# Shaping a nanobody against SkfE from Kocuria

A tryptophan, set in a helix with several glutamates nearby, was the most distinctive residue of this site on SkfE, the SkfA peptide export ATP-binding protein from Kocuria. The binder was a 124-residue nanobody. All structures here were modeled, so every effect on binding is a prediction and none is a measurement.

Target sequence: MPENPTPRRATDGRDNNTATGTPLLDVNSVTCGYERAPLVEDVTFRLVRGEAIVLTGPNGAGKSTLLRTLAAQQRALSGELRLSGRPMIENSLFYRQNVSSLFDEDAFLPGLTVRQHLQLVARGHRMPEPDTAVDQALDEFGLIERAAVSPYELSSGQRRRALLATTFLRPFALLILDEPEQRLDGEMRSWLTARLVEHRESGAGILVATHDQGLADAVGTSRVALDAHGGWKLHGSSTNDPHGSA

Starting nanobody: QVQLQESGGGLVQTGGSLRLSCKASGRTDRLRVMAWSRQAPGKQREFVASIWILIDYTYYSGSVKGRFTVSRDNAKETVYLQMNDLKPEDSAVYYCAARRRLPIGDRLERYEYWGRGTQVTVSS

The two are predicted to dock like this:
Amino acid sequence: MPENPTPRRATDGRDNNTATGTPLLDVNSVTCGYERAPLVEDVTFRLVRGEAIVLTGPNGAGKSTLLRTLAAQQRALSGELRLSGRPMIENSLFYRQNVSSLFDEDAFLPGLTVRQHLQLVARGHRMPEPDTAVDQALDEFGLIERAAVSPYELSSGQRRRALLATTFLRPFALLILDEPEQRLDGEMRSWLTARLVEHRESGAGILVATHDQGLADAVGTSRVALDAHGGWKLHGSSTNDPHGSA
Amino acid sequence: QVQLQESGGGLVQTGGSLRLSCKASGRTDRLRVMAWSRQAPGKQREFVASIWILIDYTYYSGSVKGRFTVSRDNAKETVYLQMNDLKPEDSAVYYCAARRRLPIGDRLERYEYWGRGTQVTVSS
């Protein structure tokens, strides 16, 4: 019987996301910003499954612009992005199946309740038991009693929890999060931190900008630090740094 | 498939200290929260303290905050309750509990696994 030499399938004895040699996110010489005002220049790093990179830097250094660029939601001025070895193309099926992101916008489908919004997301991702998954997400994010109202009837904190529920409900390999802890109280920030650690330990890759030091320390395996002049530096996280840096 | 074994209970005078231990065995890899509860004679079981295993986040009931400390070892299979400045009203059977999910809140009915309990008696 003939061997099937090419294309190589993930199921030929190597079918997990931890396959050697292919990073989950490969960032090569990416410059982000605006046409005549680059913000962060020549960014190069790799993120493998099970790693979490915390993006740090002063306000205005370009953290959100860089995250949107790395999520392929804003065009890079130059450079190349690859998702599991493929070009990172936001409207592709591969991207949709593998990338979940949260940015500053309260993006809810118009005319839907919180439950209906989550149901549409679960069904759009073809989850096997979508109503069960939605009920579990509503419970985990403390939204059961508000599930039948419009997101616009929620407090800002409740809306933030609904966006997080949307982000975590669906399957993904890569999470890209811009200050996901905003508008959350301390217990919910601790819950979010624990959830992110759980996903990282299950093999997800995480790219997160945060001002919450507890989240950064618990979740991050390495850091990308932006300066105010377009530069950047990669170094190990405090939890995995053998030199004990602060 | 998880078994919880408490130890360290006993008799102590008011103002004294005790340290309770809870050893988890079996399929512990999916546990996310371990907690302590207690039940005094004629009263309902009440929450005492919890620890979220992945990040060591701790939470205490108001009646014990500042006097009790929950912690765990590096193997994540044993949880401790250090009880200081004990009062007669702390007398109860103390139960270890565990669950596999991180819900918001400290609802005892959400705990899936329970130990048999260990008696703590604080004398005047």

Numbering runs sequentially along each chain and follows no antibody scheme. Each candidate carried one edit to the nanobody and was compared with the parent sequence, meaning the best design up to that point.

## The CDR2 loop

The first candidate put tyrosine in place of Trp52. The starting nanobody had no reliably modeled position on the target, so the tryptophan had no known partners. With this edit, predicted affinity decreased. The placement stayed uncertain, leaving no contacts to explain the loss.

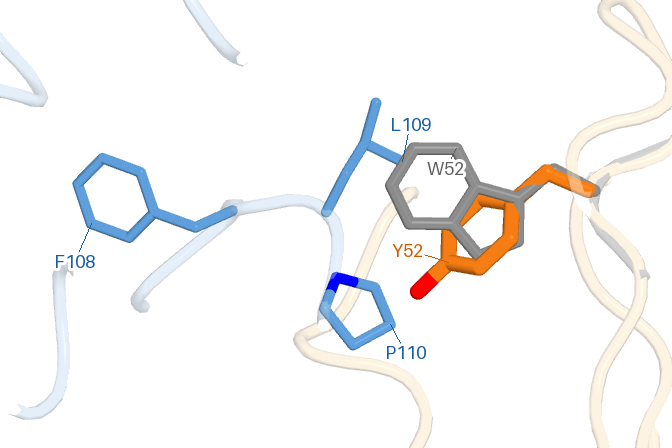
Tyrosine in place of Trp52 near target Phe108, Leu109 and Pro110, with the old binder laid onto the new pose, the old side chain gray, the new one orange and target residues blue. The close-ups each come from a single predicted structure, whose polar contacts are dashed; the discussion ignores those that don't recur across predictions.

Next came glutamate in place of Leu54, whose contacts were likewise unknown. This was a predicted setback for binding. The edit traded a hydrophobic side chain for a charged one, but without a dependable complex the cause remained open.

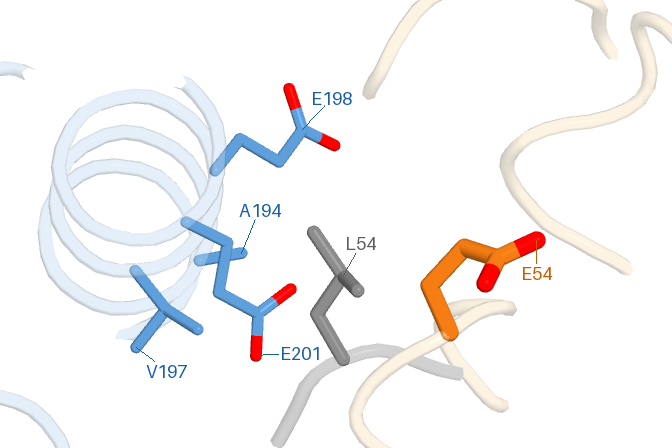
Glutamate in place of Leu54, with target Ala194, Val197, Glu198 and Glu201.

Phenylalanine in place of Tyr57 removed a hydroxyl from another residue with no established partners. This binder was expected to engage the target less tightly than the parent sequence. It too lacked a trustworthy pose.

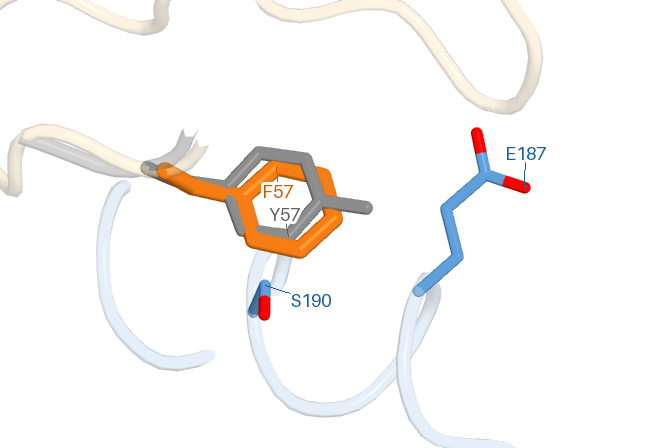
Phenylalanine in place of Tyr57, with target Glu187 and Ser190.

Asparagine in place of Trp52 swapped that large ring, its contacts still unknown, for a small amide. The computed complex bound less tightly than the parent's. Again no settled interface offered an explanation, and the starting sequence remained the parent.

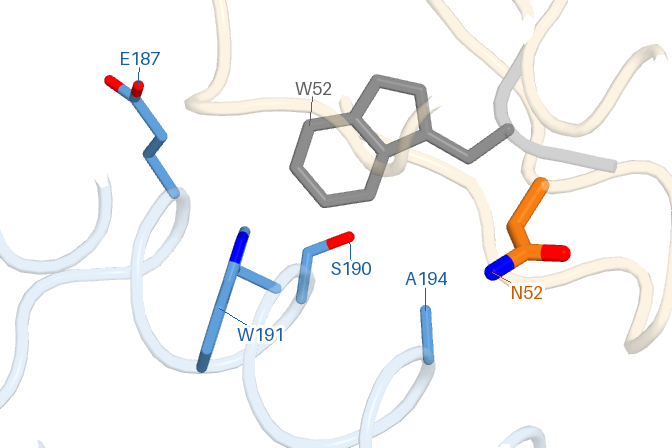
Asparagine in place of Trp52, with target Glu187, Ser190, Trp191 and Ala194.

## Position 103 of CDR3 and position 52 of CDR2

The next candidate had isoleucine in place of Pro103, a CDR3 residue with no assignable contacts. Predicted affinity increased greatly, and this became the parent sequence. The nanobody now had a credible pose, with Ile103 resting against target Glu140. That contact seemed too modest to explain the gain. Proline restricts the backbone and lacks an amide hydrogen, so removing it may have let the loop adopt a shape that fitted the site.

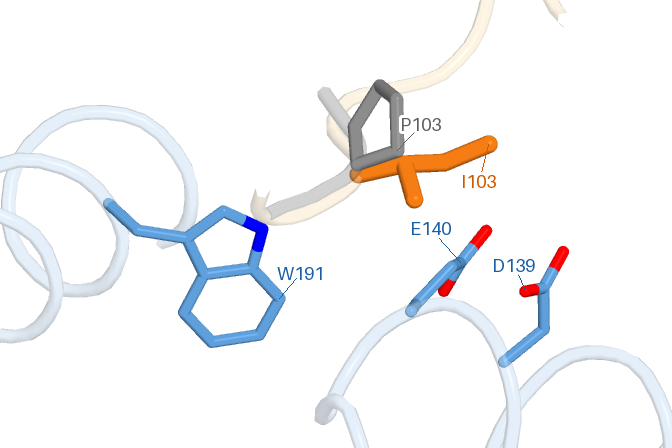
Isoleucine in place of Pro103, with target Asp139, Glu140 and Trp191.

Tyrosine in place of Trp52 was then tried on the new parent, where the tryptophan lay against target Glu187, Ser190 and Trp191. This time it was a predicted improvement for binding, and it was carried forward. Tyr52 kept Ser190 and Trp191 but let go of Glu187. Elsewhere, binder Leu54 reached target Val197, binder Ile104 formed a backbone-to-backbone hydrogen bond with target Glu140, and binder Asp106 moved away from the like charge of Glu187. The smaller ring perhaps let both loops settle. Since the same edit had hurt the starting design, its value apparently depended on the change at 103.

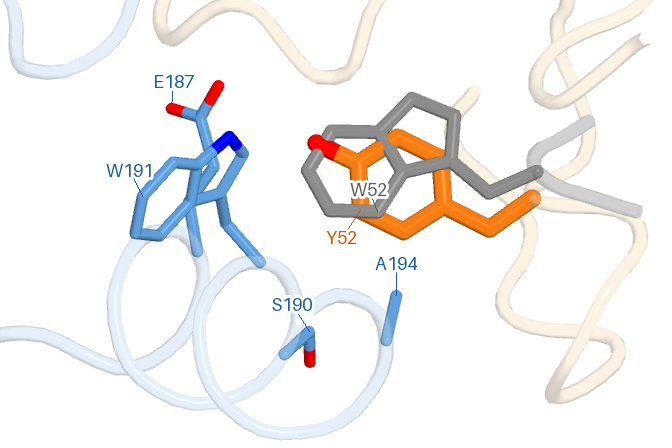
Tyrosine in place of Trp52, with target Glu187, Ser190, Trp191 and Ala194.

## CDR3 against Trp191 and the acidic pair

Asparagine in place of Leu102 altered a residue that leaned on target Trp191, Ala194 and Arg195 and hydrogen-bonded to Trp191 through its backbone. This binder was predicted to engage the target far less tightly than the parent sequence, and it could no longer be placed reliably. A polar amide was probably a poor cover for the nonpolar surface of the tryptophan, the alanine and the arginine's stem.

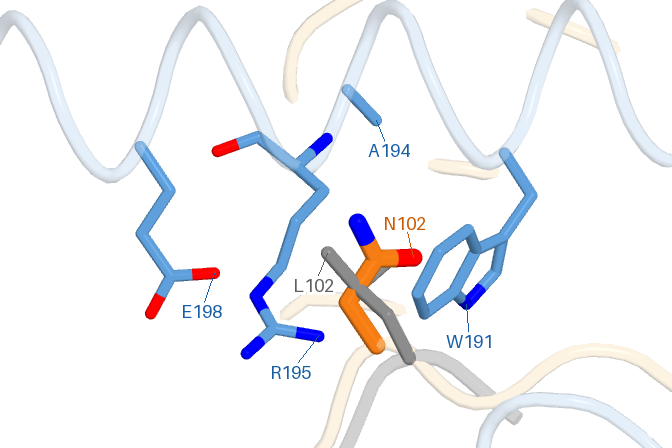
Asparagine in place of Leu102, with target Trp191, Ala194, Arg195 and Glu198.

Tyrosine in place of Arg110 changed a CDR3 residue that formed a salt bridge with target Asp139. The modeled complex bound far less tightly than the parent's. Tyr110 made no lasting contact with the target, which suggested that the arginine's charge and reach had mattered.

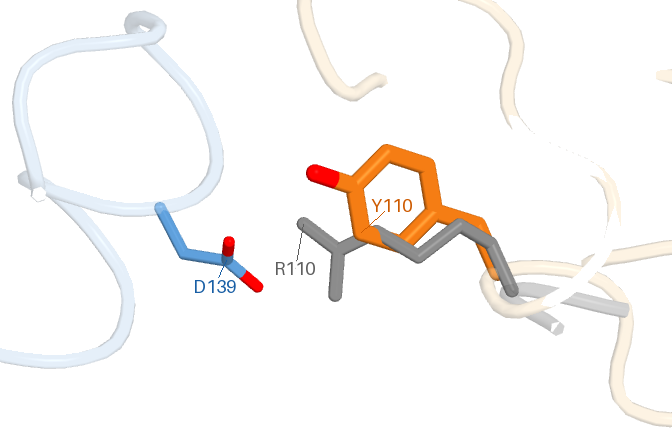
Tyrosine in place of Arg110, with target Asp139.

Another candidate had serine in place of Arg101. That arginine formed salt bridges with target Asp139 and Glu140, lay along Glu140 and hydrogen-bonded to the backbone of target Gln136. Predicted affinity fell sharply, and the pose became uncertain. Serine, short and neutral, presumably could not replace this anchor on the acidic pair.

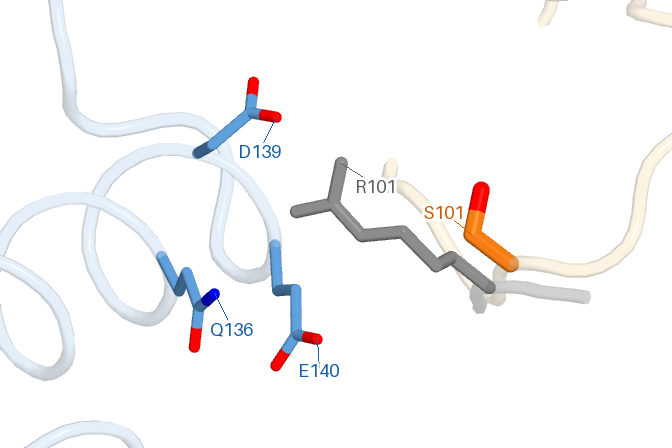
Serine in place of Arg101, with target Gln136, Asp139 and Glu140.

## CDR2 beside Ser190

Lysine in place of Tyr57 exchanged a ring that sat against target Ser190 for a flexible, positive side chain. The edit was a predicted improvement for binding and joined the parent sequence. Lys57 only grazed Ser190, and binder Tyr52 lost its contact there. However, binder Tyr59 now hydrogen-bonded to Ser190 and rested on both it and target Glu187. The benefit may have come from making room for Tyr59, as the lysine formed no salt bridge of its own.

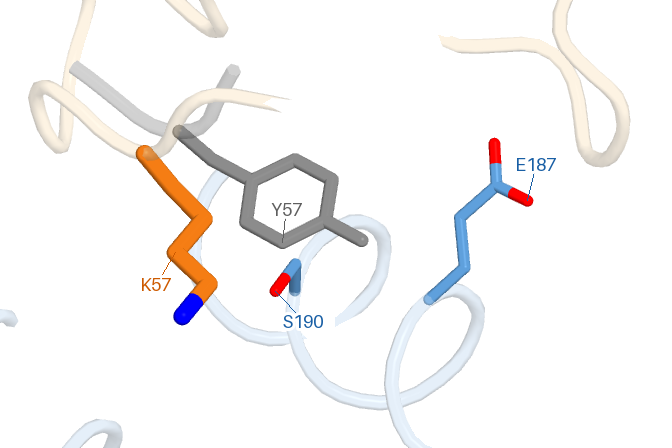
Lysine in place of Tyr57, with target Glu187 and Ser190.

## The nonpolar side chains of CDR3 and CDR2

Phenylalanine in place of Ile104 enlarged a CDR3 side chain nestled among target Phe141, Arg161, Met188 and Trp191, its backbone bonded to that of Glu140. This binder was expected to engage the target about as tightly as the parent sequence, and the edit was not kept. Phe104 preserved those contacts and added target Gly142. The pocket seemed to accept a larger hydrophobe without rewarding it.

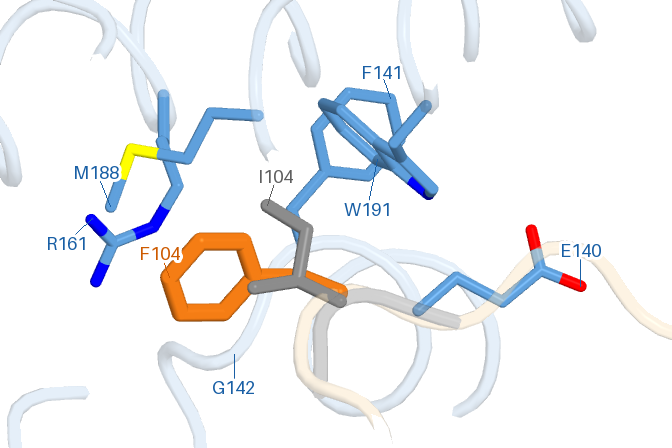
Phenylalanine in place of Ile104, with target Glu140, Phe141, Gly142, Arg161, Met188 and Trp191.

Aspartate in place of Leu102 came next. In this parent, the leucine touched target Ala194 and Arg195, and its backbone hydrogen-bonded to Trp191 and Arg195. The computed complex bound far less tightly, and no dependable pose survived. Even with Arg195 nearby, a carboxylate was probably too costly to strip of water here, echoing the asparagine result.

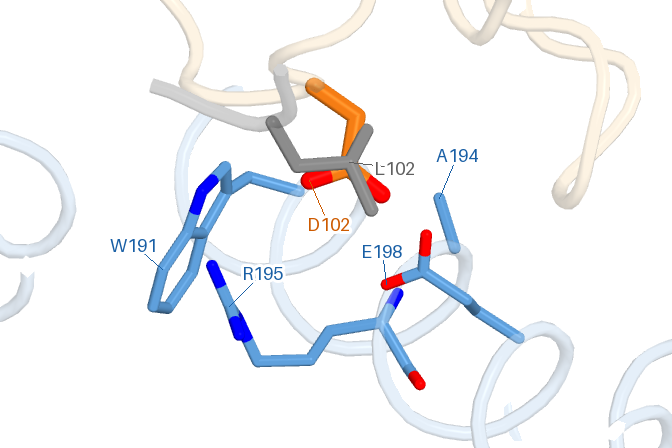
Aspartate in place of Leu102, with the variant laid onto the earlier design's pose beside target Trp191, Ala194, Arg195 and Glu198.

Leucine in place of Ile55 moved a branch point in a CDR2 side chain that contacted target Ser190, Thr193, Ala194 and Ala218. Predicted affinity dropped steeply. Leu55 kept the other partners but lost Ala218, while binder Tyr52 picked up Ala194. Isoleucine's shape may have fitted this spot closely, though the small change in contacts hardly accounted for so large a loss.

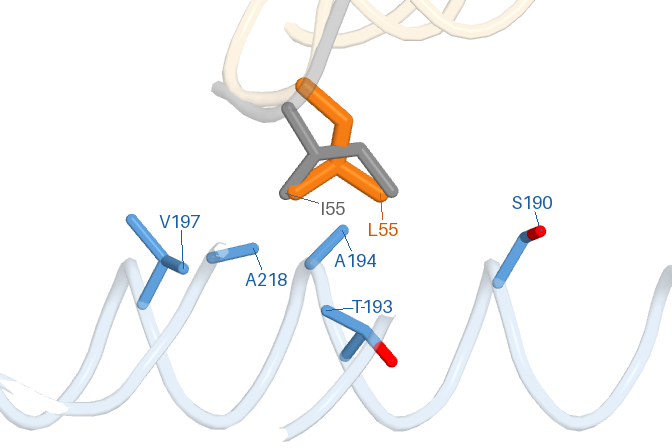
Leucine in place of Ile55, with target Ser190, Thr193, Ala194, Val197 and Ala218.

Phenylalanine in place of Leu102 put a ring where the leucine met target Ala194 and Arg195 and made its backbone bonds. It was a major predicted setback for binding. Phe102 also touched target Trp191 and Glu198, but only the backbone bond to Trp191 remained. Binder Tyr52 gained Ser190 and Ala194, while binder Ile55 lost Ala218. The bulky ring probably nudged the loops out of place. Taken with the polar variants, this suggested that the position needed leucine's size as well as its hydrophobicity.

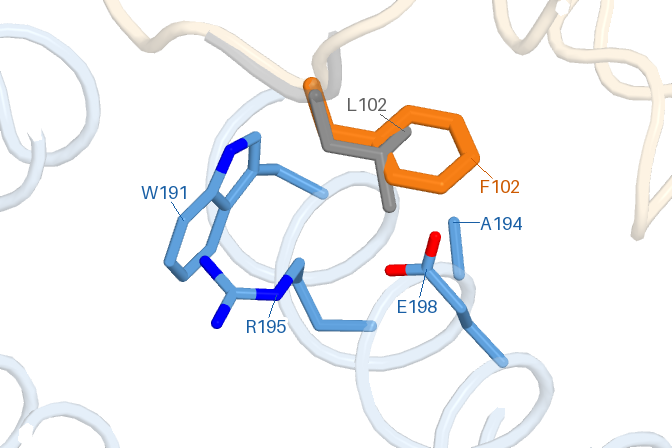
Phenylalanine in place of Leu102, with target Trp191, Ala194, Arg195 and Glu198.

Phenylalanine in place of Ile103 enlarged a residue that touched only target Glu140. This binder was modeled to engage the target about as tightly as the parent sequence, which stayed unchanged. The ring extended to target Asp139, but lying against acidic side chains apparently added little.

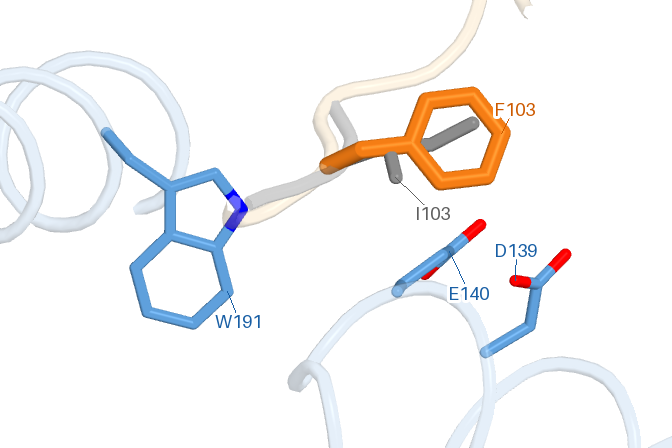
Phenylalanine in place of Ile103, with target Asp139, Glu140 and Trp191.

Arginine in place of Ile104 introduced a charge where the isoleucine filled the pocket of target Phe141, Arg161, Met188 and Trp191. The predicted complex bound far less tightly than the parent's. Arg104 left the pocket for salt bridges with target Asp185 and Glu187, and its backbone bond to Glu140 disappeared. Binder Tyr52 gained contacts with Glu187 and Ser190, but binder Arg101 lost Asp139, Leu102 lost its bond to Arg195, and Ile55 lost Ala218. The new charge pairs seemingly could not repay an empty pocket and a disturbed interface.

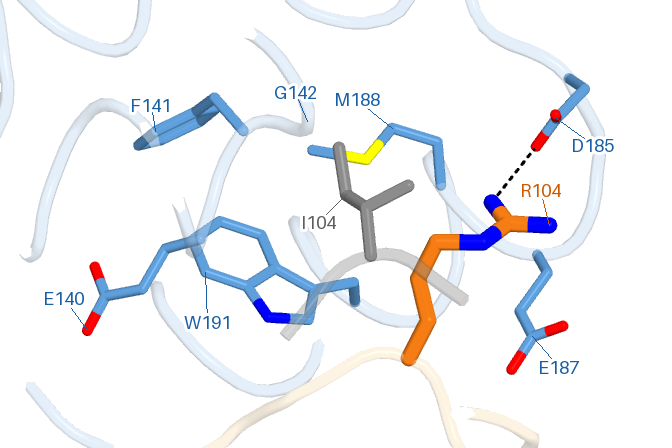
Arginine in place of Ile104, with target Glu140, Phe141, Gly142, Asp185, Glu187, Met188 and Trp191.

Leucine in place of Ile103 reshaped the side chain resting on target Glu140. Predicted affinity stayed about the same, and the edit was not adopted. Leu103 made the same contact. The similar results for isoleucine, leucine and phenylalanine supported the idea that the earlier gain came mainly from removing proline.

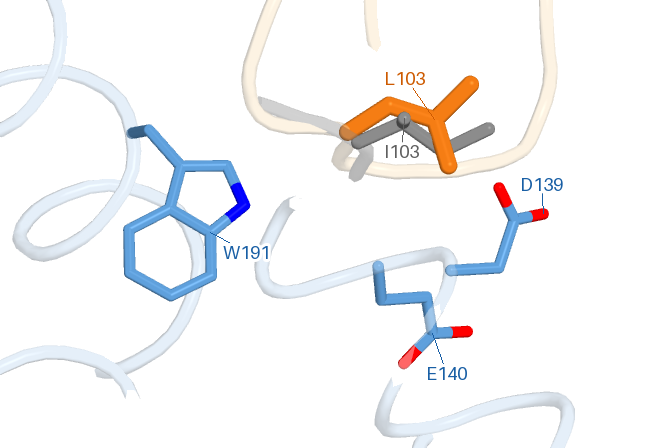
Leucine in place of Ile103, with target Asp139, Glu140 and Trp191.

## The whole interface

The best design combined isoleucine in place of Pro103, tyrosine in place of Trp52 and lysine in place of Tyr57. It had a confidently modeled interface and was predicted to bind far better than the start.

Final nanobody: QVQLQESGGGLVQTGGSLRLSCKASGRTDRLRVMAWSRQAPGKQREFVASIYILIDKTYYSGSVKGRFTVSRDNAKETVYLQMNDLKPEDSAVYYCAARRRLIIGDRLERYEYWGRGTQVTVSS

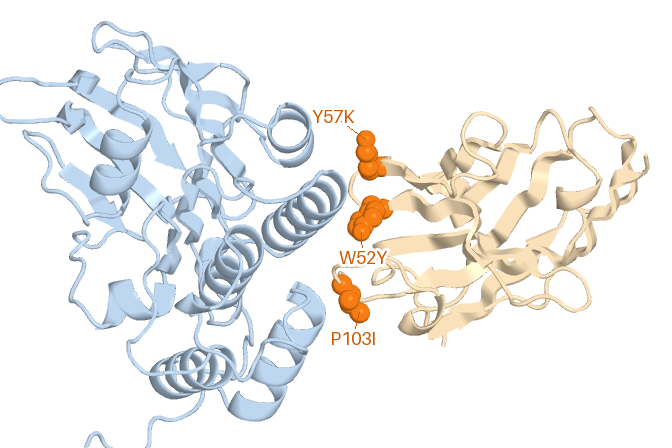
The whole final complex, with the target pale blue, the binder pale orange and the side chains that differ from the start as orange spheres.

In CDR3, the predictions favored arginines at 101 and 110 facing the target's acidic Asp139 and Glu140, leucine at 102 against Ala194 and Arg195, and isoleucine or phenylalanine at 104 in the pocket beside Trp191. Position 103 accepted each of the hydrophobes tried.

In CDR2, they favored isoleucine at 55 reaching target Ala218 and, once Pro103 was gone, tyrosine at 52 against Trp191. Lysine at 57 was preferred, with binder Tyr59 bonding to target Ser190 and the backbone of Gly186. Binder Leu54 lay on target Val197 and Glu198, and CDR1's Arg32 formed a salt bridge with Glu198, though neither was varied in a reliable pose. Binder Asp106 was again close to target Glu187, a possible repulsion left untested.

The predictions argued against proline at 103, polar or bulky residues at 102, arginine at 104, leucine at 55, and giving up either arginine at the acidic pair. They favored close nonpolar fit around Trp191 and positive charge at Asp139 and Glu140 over simply adding contacts.